Student: How does a nanobody grip a mostly helical surface where aromatic and aliphatic side chains lie among charged ones?

Tutor: It has to cover the greasy parts while finding partners for any polar groups it buries. Our target is the HTH-type transcriptional repressor ComR from Pseudovibrio, possibly just one domain of it. All structures and outcomes here come from computation, not experiment.

Student: The target sequence is: MDSDTINFTETFPQSMQEALKASLKVFWRLGVHRTSIDDVCRQSGVSYHFLNENFESKEHLYRTAVMWYLDQYGRQLLSGFAMHSNPVEAIRIALYECIGLFCENDCPHGSLLSVELMEISDTDGVIVREIAHLKEQVHGRIYQKLENCKKRFTSGFNPNELAEFYTEVMIILIKQACDGVDRTNLYNLADASLERLENQPVIH

The starting nanobody is: QVQLVETGGGLVQPGGSLRLSCTASGFDVDKKNMTWYRQAPGKQRELVAVIYGGTDRTNYTDSVRGRFTISRDNTKNMVYLQMNSLKPEDTAVYYCNVRFKNSWGQGTQVTVSS

The two are predicted to dock like this:
Amino acid sequence: MDSDTINFTETFPQSMQEALKASLKVFWRLGVHRTSIDDVCRQSGVSYHFLNENFESKEHLYRTAVMWYLDQYGRQLLSGFAMHSNPVEAIRIALYECIGLFCENDCPHGSLLSVELMEISDTDGVIVREIAHLKEQVHGRIYQKLENCKKRFTSGFNPNELAEFYTEVMIILIKQACDGVDRTNLYNLADASLERLENQPVIH
Amino acid sequence: QVQLVETGGGLVQPGGSLRLSCTASGFDVDKKNMTWYRQAPGKQRELVAVIYGGTDRTNYTDSVRGRFTISRDNTKNMVYLQMNSLKPEDTAVYYCNVRFKNSWGQGTQVTVSS
């Protein structure tokens, strides 16, 4: 197993996690480029002493906060695939999680969309690479679910093509959620996308 | 400021029923995904049921589907887990939670034993 992956969640005490979350919300609400550490402290109530003791710069704080958030999001999203052996329901849970995550008041609009939308806020490419990795993991989990049930379907059943499709549906749902599309419409869109999988020919 | 308090656990015979309650404060239960988790002795905490924000849509882990029902009462700001046809493997501490709450309450013990 690859032991080189950093596990931000297991290495941070609760107080650090709350500070990272609070800081990230300020950065994404006000814009990373225009937000100082002083702004973070004023808007979130996080101690200047705490941030100064733990982070070398605004960029260090921001990168750490985003990487922590992506770890939290990825863990929650990827764990949902284990809840259900039925691929339709496993994908539904993952899509609904994305909708909830980006429609709730605690998640900043726009800043965790696709890799493509994050590029302007990531000067050294670390965040872009992590988002690309998460997309690959999502694709892999959907693929695994579909491949595990392939024998119930006719020879035209294509797990890789369907995994690509649902990964893109997830990206679309995230973008629309961040654009303020009504949550009910997003759930309906997710359900409609699943008709493609539900309508796949099965072996009688 | 977010608080979730679980109640309603107890000792019950196999095949019996229990209704768990979760009282929420600091946010509206109708606007967030609300979840029930459980942790059996020596095992990792697992997600059991979810009711999604802004809708009455729900989902369940395979082992409880058809036996458990999650619901909420927006006027009382409460979430429920109706557990029917209980089995010994349902024995666990049950927790109510909401997205990105990184701490857990006391939970409520459910013991299914003859």

Numbering runs sequentially along each chain, without an antibody scheme. What happens with lysine in place of the binder's Arg57, in CDR2?

Tutor: Predicted binding is weaker. Arg57 lies against the target's Tyr96 and Tyr187, hydrogen-bonds to Tyr96 and Asn188, and forms a salt bridge with Asp191. The lysine variant has no reliable pose. Charge alone seems insufficient: arginine's flat guanidinium can rest on rings while donating hydrogen bonds in several directions.

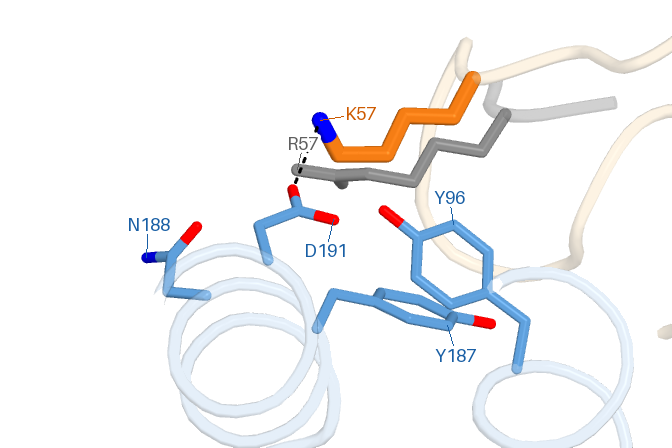
Lysine in place of Arg57 near the target's Tyr96, Tyr187, Asn188 and Asp191, with the old side chain gray, the new one orange and target residues blue. In every panel, a dashed line is a polar contact in that particular model; the text follows the consensus of the predictions, so the two can differ.

Student: Suppose the binder takes arginine in place of Asn33 in CDR1, and in CDR2 isoleucine in place of Tyr52, leucine in place of Arg57 and tryptophan in place of Asn59?

Tutor: That variant scores far below the starting design, and its placement is uncertain. Originally, Asn33's backbone bonds to the target's Glu104, Tyr52 rests on Tyr96 and Tyr187, and Asn59 on Ile93. Leucine cannot supply Arg57's polar bonds, but any of these changes could contribute.

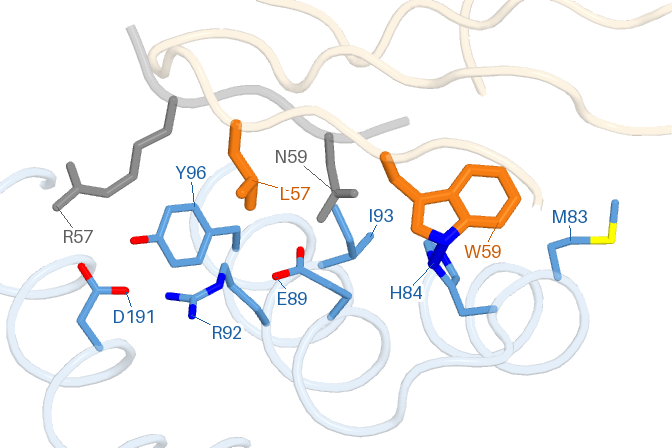
Leucine in place of Arg57 and tryptophan in place of Asn59, near the target's Glu89, Ile93, Tyr96 and Asp191.

Student: What about tryptophan in place of Tyr52, with serine in place of Lys101 in CDR3?

Tutor: The modelled interface improves, making this the best design so far. Trp52 retains the target's Tyr96 and Tyr187 and also reaches Ile93 and Glu97. The binder's Asn59 gains a hydrogen bond to Glu89, while its Lys32 and Phe100 stop leaning on Glu104 and Leu101, respectively. Neither residue at binder position 101 makes steady contact. The broader ring is a plausible cause, though this pair cannot establish that.

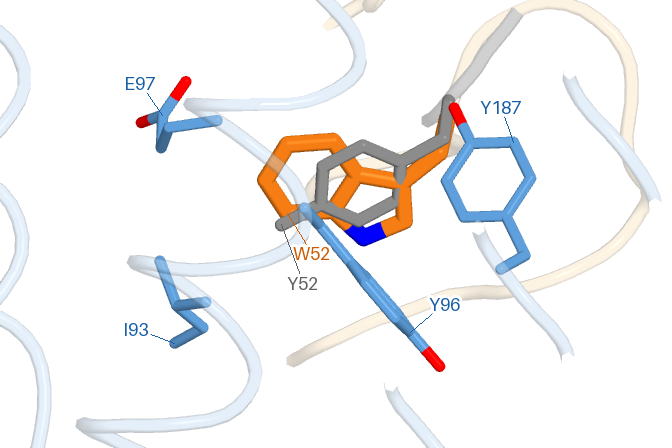
Tryptophan in place of Tyr52, with the target's Ile93, Tyr96, Glu97 and Tyr187.

Student: Building on that, what do glycine in place of Arg57 and glycine in place of CDR3's Asn102 do?

Tutor: Computed binding drops sharply, and no dependable pose emerges. Asn102 has no lasting target contact to lose, so I suspect the removal of the arginine side chain with its bonds to Tyr96, Asn188 and Asp191. Extra loop flexibility could also matter.

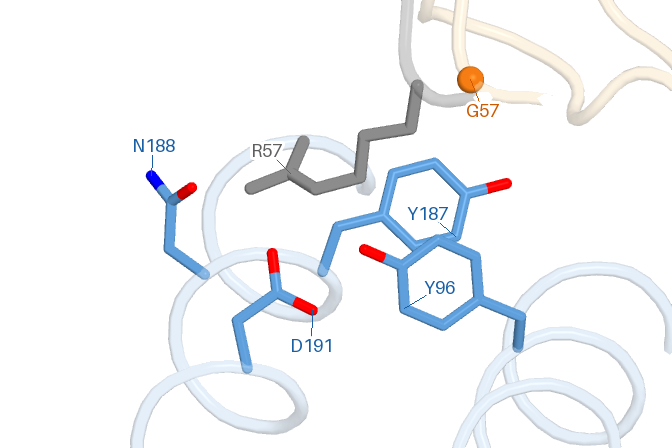
Glycine in place of Arg57, with the target's Tyr96, Tyr187, Asn188 and Asp191.

Student: And tryptophan in place of Thr55 in CDR2, plus tyrosine in place of Arg99, tyrosine in place of Phe100 and glycine in place of Asn102 in CDR3?

Tutor: Predicted binding is much weaker, with no clear docking position. In the best design so far, Thr55 touches the target's Tyr187, Arg99 pairs with Glu97, and Phe100 lies on Gln76 and Glu97. Tyrosine cannot replace that salt bridge, and the added bulk may crowd the site.

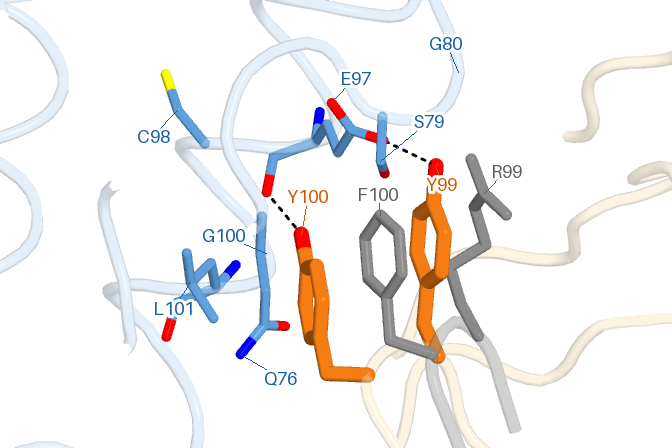
Tyrosine in place of both Arg99 and Phe100, near the target's Gln76, Ser79, Glu97 and Leu101.

Student: How about arginine in place of CDR1's Lys31, serine in place of Arg57, leucine in place of Phe100 and glutamate in place of Ser101?

Tutor: It scores below the best design so far. The nanobody shifts, with Arg31 keeping the backbone bond to the target's Arg183. On the binder, Leu100 meets the target's Gln76 and Leu101, and Glu101 forms a salt bridge with Lys21. But Ser57 only grazes Tyr96, and Trp52 leaves Tyr187. The new CDR3 contacts apparently cannot compensate for what CDR2 loses.

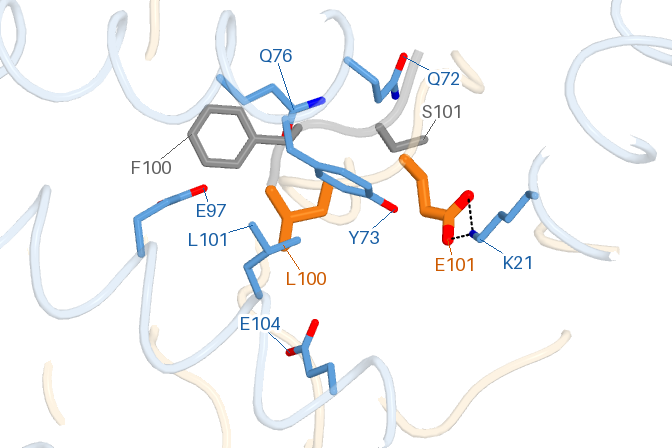
Leucine in place of Phe100 and glutamate in place of Ser101 near the target's Lys21, Gln76 and Leu101, with the old binder laid onto the new pose.

Student: What follows from tyrosine in place of Trp52 together with glycine in place of Phe100?

Tutor: Computed binding goes down. Tyr52 covers the target's Tyr96, Glu97 and Tyr187 but misses Ile93, and the binder's Gly100 hardly reaches Gln76. The hydrogen bonds from Lys31 to the target's Arg183 and from Asn59 to Glu89 also disappear. Both changes remove ring surface, so this variant alone cannot say which matters.

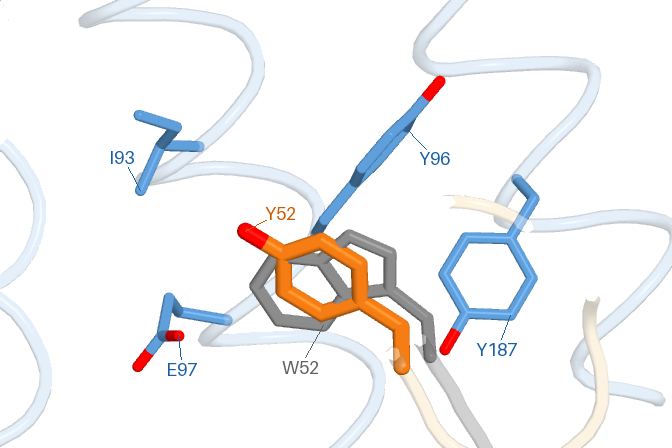
Tyrosine in place of Trp52, with the target's Ile93, Tyr96, Glu97 and Tyr187.

Student: Consider glutamate in place of Trp52 and methionine in place of Asn59, with tyrosine in place of Val98 and phenylalanine in place of Asn102 in CDR3.

Tutor: The modelled interface deteriorates greatly, leaving no trustworthy pose. Glutamate would put a negative charge on a largely hydrophobic patch beside the target's Glu97, and methionine gives up Asn59's hydrogen bond to Glu89. Those are suspects only, since Val98 and Asn102, though lacking steady target contacts, could shape the loop.

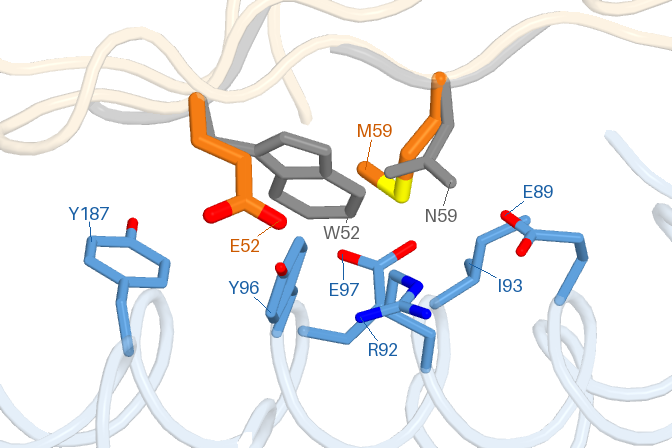
Methionine in place of Asn59 and glutamate in place of Trp52 near the target's Glu89, Ile93, Tyr96 and Glu97, with the variant laid onto the earlier design's pose.

Student: What of tyrosine in place of CDR2's Val50, leucine in place of Arg57, tryptophan in place of Phe100 and methionine in place of Asn102?

Tutor: This scores far below the best design so far and cannot be placed with confidence. Val50 and Asn102 have no consistent target contacts, while position 100 grows where it already meets Gln76 and Glu97. Losing Arg57 again fits the earlier declines, without being isolated here.

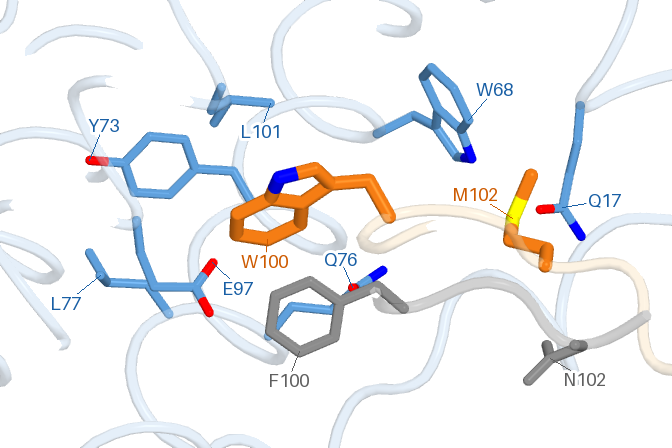
Tryptophan in place of Phe100 and methionine in place of Asn102, near the target's Gln17, Gln76, Glu97 and Leu101.

Student: And aspartate in place of Lys31 alone?

Tutor: Predicted binding is about the same, so the change is not kept. Asp31 preserves the backbone bond to the target's Arg183, adding a salt bridge to it and a hydrogen bond to Asn105. The binder's framework Asp62 stops resting on the target's His84. The new polar contacts may only repay the cost of shedding water.

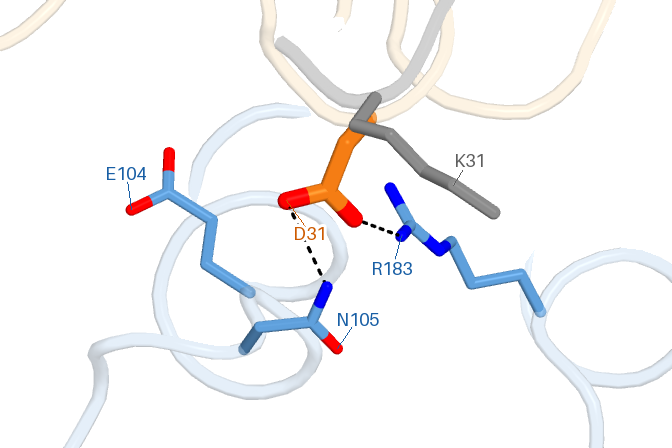
Aspartate in place of Lys31, with the target's Glu104, Asn105 and Arg183.

Student: How does it fare with tyrosine in place of Trp52, asparagine in place of neighbouring Gly53, leucine in place of Arg99 and valine in place of Phe100?

Tutor: Computed binding goes down a long way, and the pose is unresolved. The variant shrinks the rings' coverage, removes the charge facing the target's Glu97, and alters Gly53, whose backbone bonds to Arg183 and Tyr187. These effects cannot be separated.

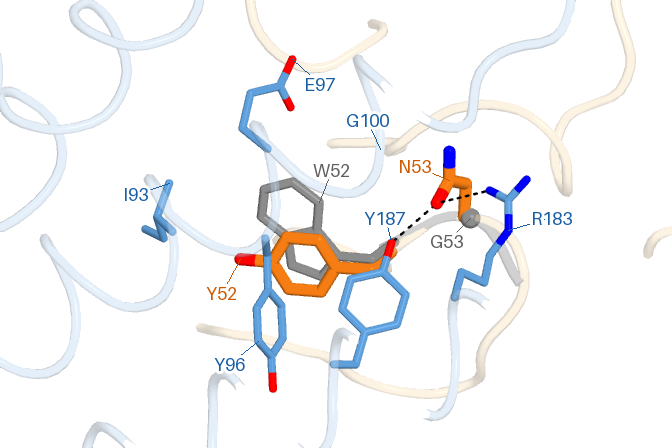
Tyrosine in place of Trp52 and asparagine in place of Gly53, near the target's Tyr96, Glu97, Arg183 and Tyr187.

Student: What does glycine in place of Phe100 do by itself?

Tutor: Predicted binding is stronger, and this becomes the best design so far. The ring's contacts with the target's Gln76 and Glu97 give way to a faint touch on Gln76. However, the binder's Arg99 now lies against Gln76 and hydrogen-bonds to its backbone. Perhaps glycine gives its neighbour room or freedom to settle. The earlier variant with both Gly100 and Tyr52 scores lower, which supports tryptophan at 52.

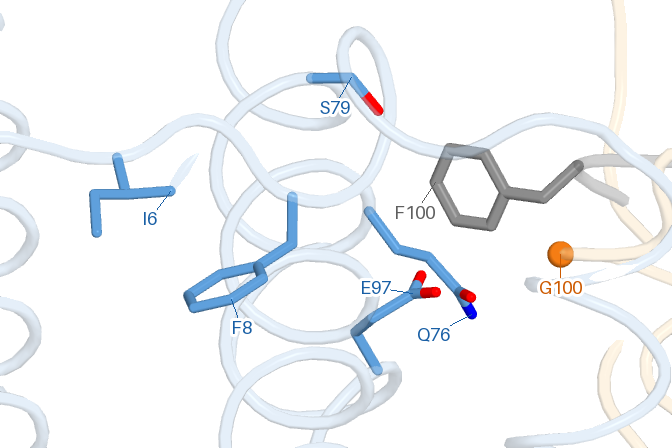
Glycine in place of Phe100, with the target's Gln76, Ser79 and Glu97.

Student: From there, what about tyrosine in place of CDR1's Lys32, tyrosine in place of Trp52, asparagine in place of Arg99 and phenylalanine in place of Gly100?

Tutor: The modelled interface deteriorates markedly. The nanobody repositions, with Tyr32 against the target's Glu104 and Phe100 against Ser79 and Glu97. Asn99 bonds to Glu104, replacing arginine's links to Gln76, Ser79 and Glu97. Tyr52 misses Ile93 and Glu97, and the framework's Asp62 loses its bonds to the target's Ser85. The losses span the interface, so no single change takes the blame.

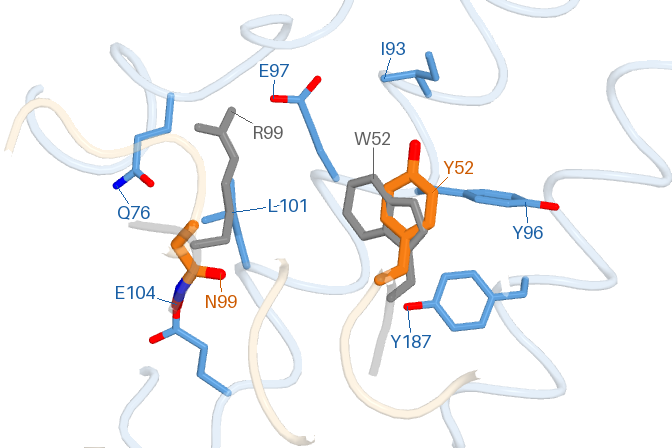
Asparagine in place of Arg99 and tyrosine in place of Trp52, near the target's Gln76, Tyr96, Glu97 and Glu104.

Student: Suppose we have aspartate in place of Asn33, phenylalanine in place of Gly53, serine in place of Asn59 and serine in place of Asn102?

Tutor: That scores below the best design so far. Asp33 pairs with the target's Arg183, and Phe53 rests on it while keeping its backbone bonds. Ser59 still touches Ile93 but loses Glu89, and Ser102 makes no steady contact. Meanwhile Trp52 and Arg57 both leave Tyr187, and Arg57 loses Asn188 and sits near the target's like-charged Arg92. Disturbing those residues probably outweighs the gains.

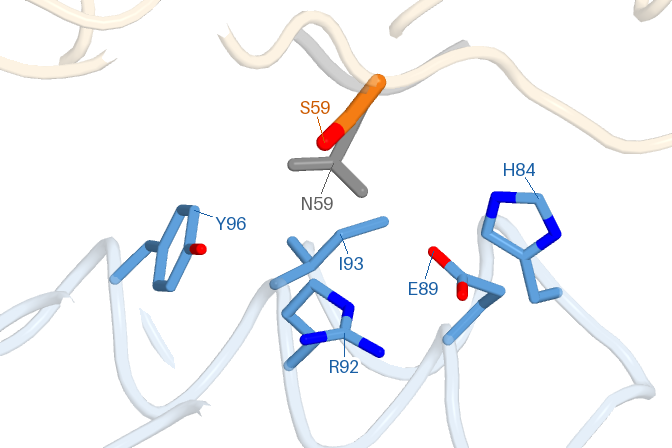
Serine in place of Asn59, with the target's Glu89, Arg92, Ile93 and Tyr96.

Student: What does aspartate in place of Lys31 do now that the binder has Gly100?

Tutor: Computed binding is essentially unchanged, and the lysine stays. Here either side chain merely brushes the target's Glu104 and Arg183, with aspartate also skimming Asn105. Such light contact may explain why reversing the charge matters so little.

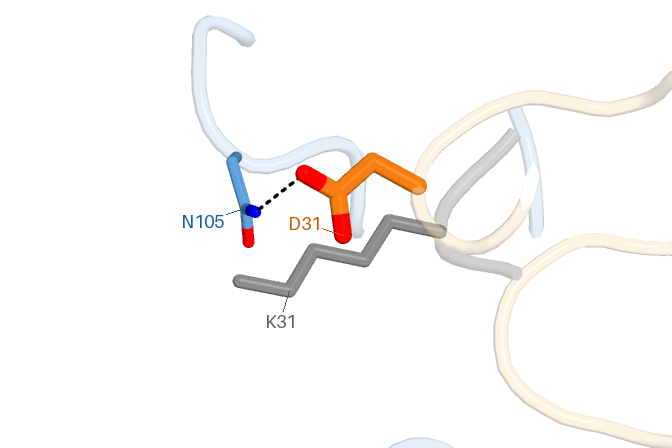
Aspartate in place of Lys31, with the target's Asn105.

Student: And isoleucine in place of Thr55?

Tutor: Predicted binding is weaker. Both residues lie on the target's Tyr187, but with isoleucine the binder's Arg57 loses Tyr187 and Asn188 and comes close to Arg92. Asp62 also loosens its contact with the target's His84. A greasier side chain might seem suited to a ring, yet it appears to displace a more valuable neighbour.

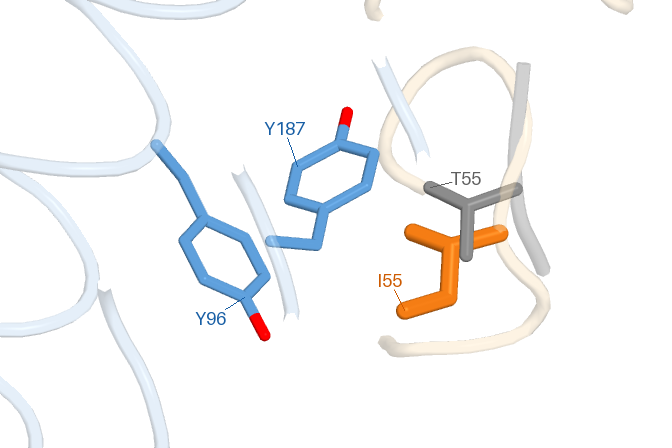
Isoleucine in place of Thr55, with the target's Tyr96 and Tyr187.

Student: What happens in CDR1 with tyrosine in place of Asp30, aspartate in place of Lys31, arginine in place of Lys32 and histidine in place of Asn33?

Tutor: Computed binding goes up, and these changes are carried forward. Asp31 makes a salt bridge and a backbone bond with the target's Arg183, while Gly53 loses its own bond to that residue. His33 bonds to the backbone of Tyr96, replacing Asn33's link to Glu104. Tyr30 only skims Arg183, and Arg32, like the lysine, only skims Glu104. Since Asp31 alone makes little difference, the gain seems to need at least one companion change.

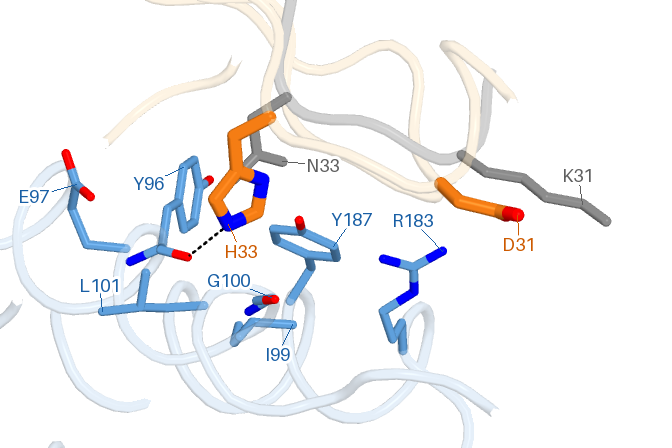
Histidine in place of Asn33 and aspartate in place of Lys31, near the target's Tyr96, Glu97, Arg183 and Tyr187.

Student: Which design is best overall?

Tutor: That one, combining Tyr30, Asp31, Arg32, His33, Trp52, Gly100 and Ser101. It scores far above the start, although confidence in its predicted interface is only moderate. Its sequence is: QVQLVETGGGLVQPGGSLRLSCTASGFDVYDRHMTWYRQAPGKQRELVAVIWGGTDRTNYTDSVRGRFTISRDNTKNMVYLQMNSLKPEDTAVYYCNVRGSNSWGQGTQVTVSS

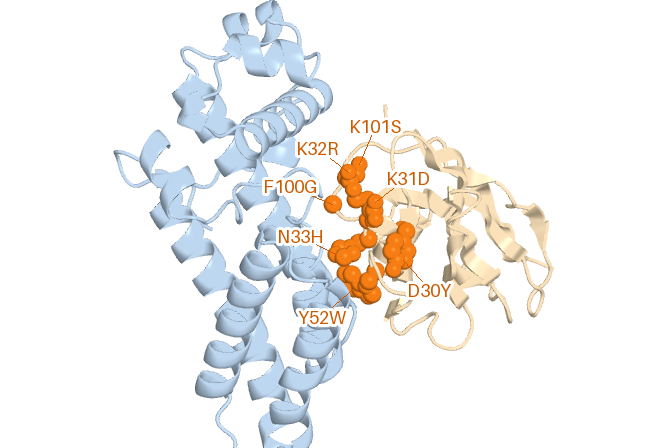
The whole final complex, with the target pale blue, the binder pale orange and side chains that differ from the start as orange spheres.

Student: So what does this target want from a binder?

Tutor: The predictions favor a broad aromatic ring at binder position 52, spanning the target's Ile93, Tyr96, Glu97 and Tyr187. They favor arginine at 57, lying on the tyrosines and reaching Asn188 and Asp191, with threonine preferred to isoleucine at 55. In CDR3 they favor Arg99 against Gln76, Ser79 and Glu97, with glycine beside it, although Arg99 is never changed alone.

At the edges, the binder's Asp31 faces Arg183 and His33 meets the Tyr96 backbone, with support only as part of the CDR1 combination. The framework contributes Leu47 against the target's Met83, and hydrogen bonds from Tyr60, Asp62 and Arg65 to His84.

The predictions argue against replacing Arg57, even with lysine, shrinking Trp52, restoring phenylalanine at 100, or adding bulk that may nudge Arg57 toward the target's Arg92.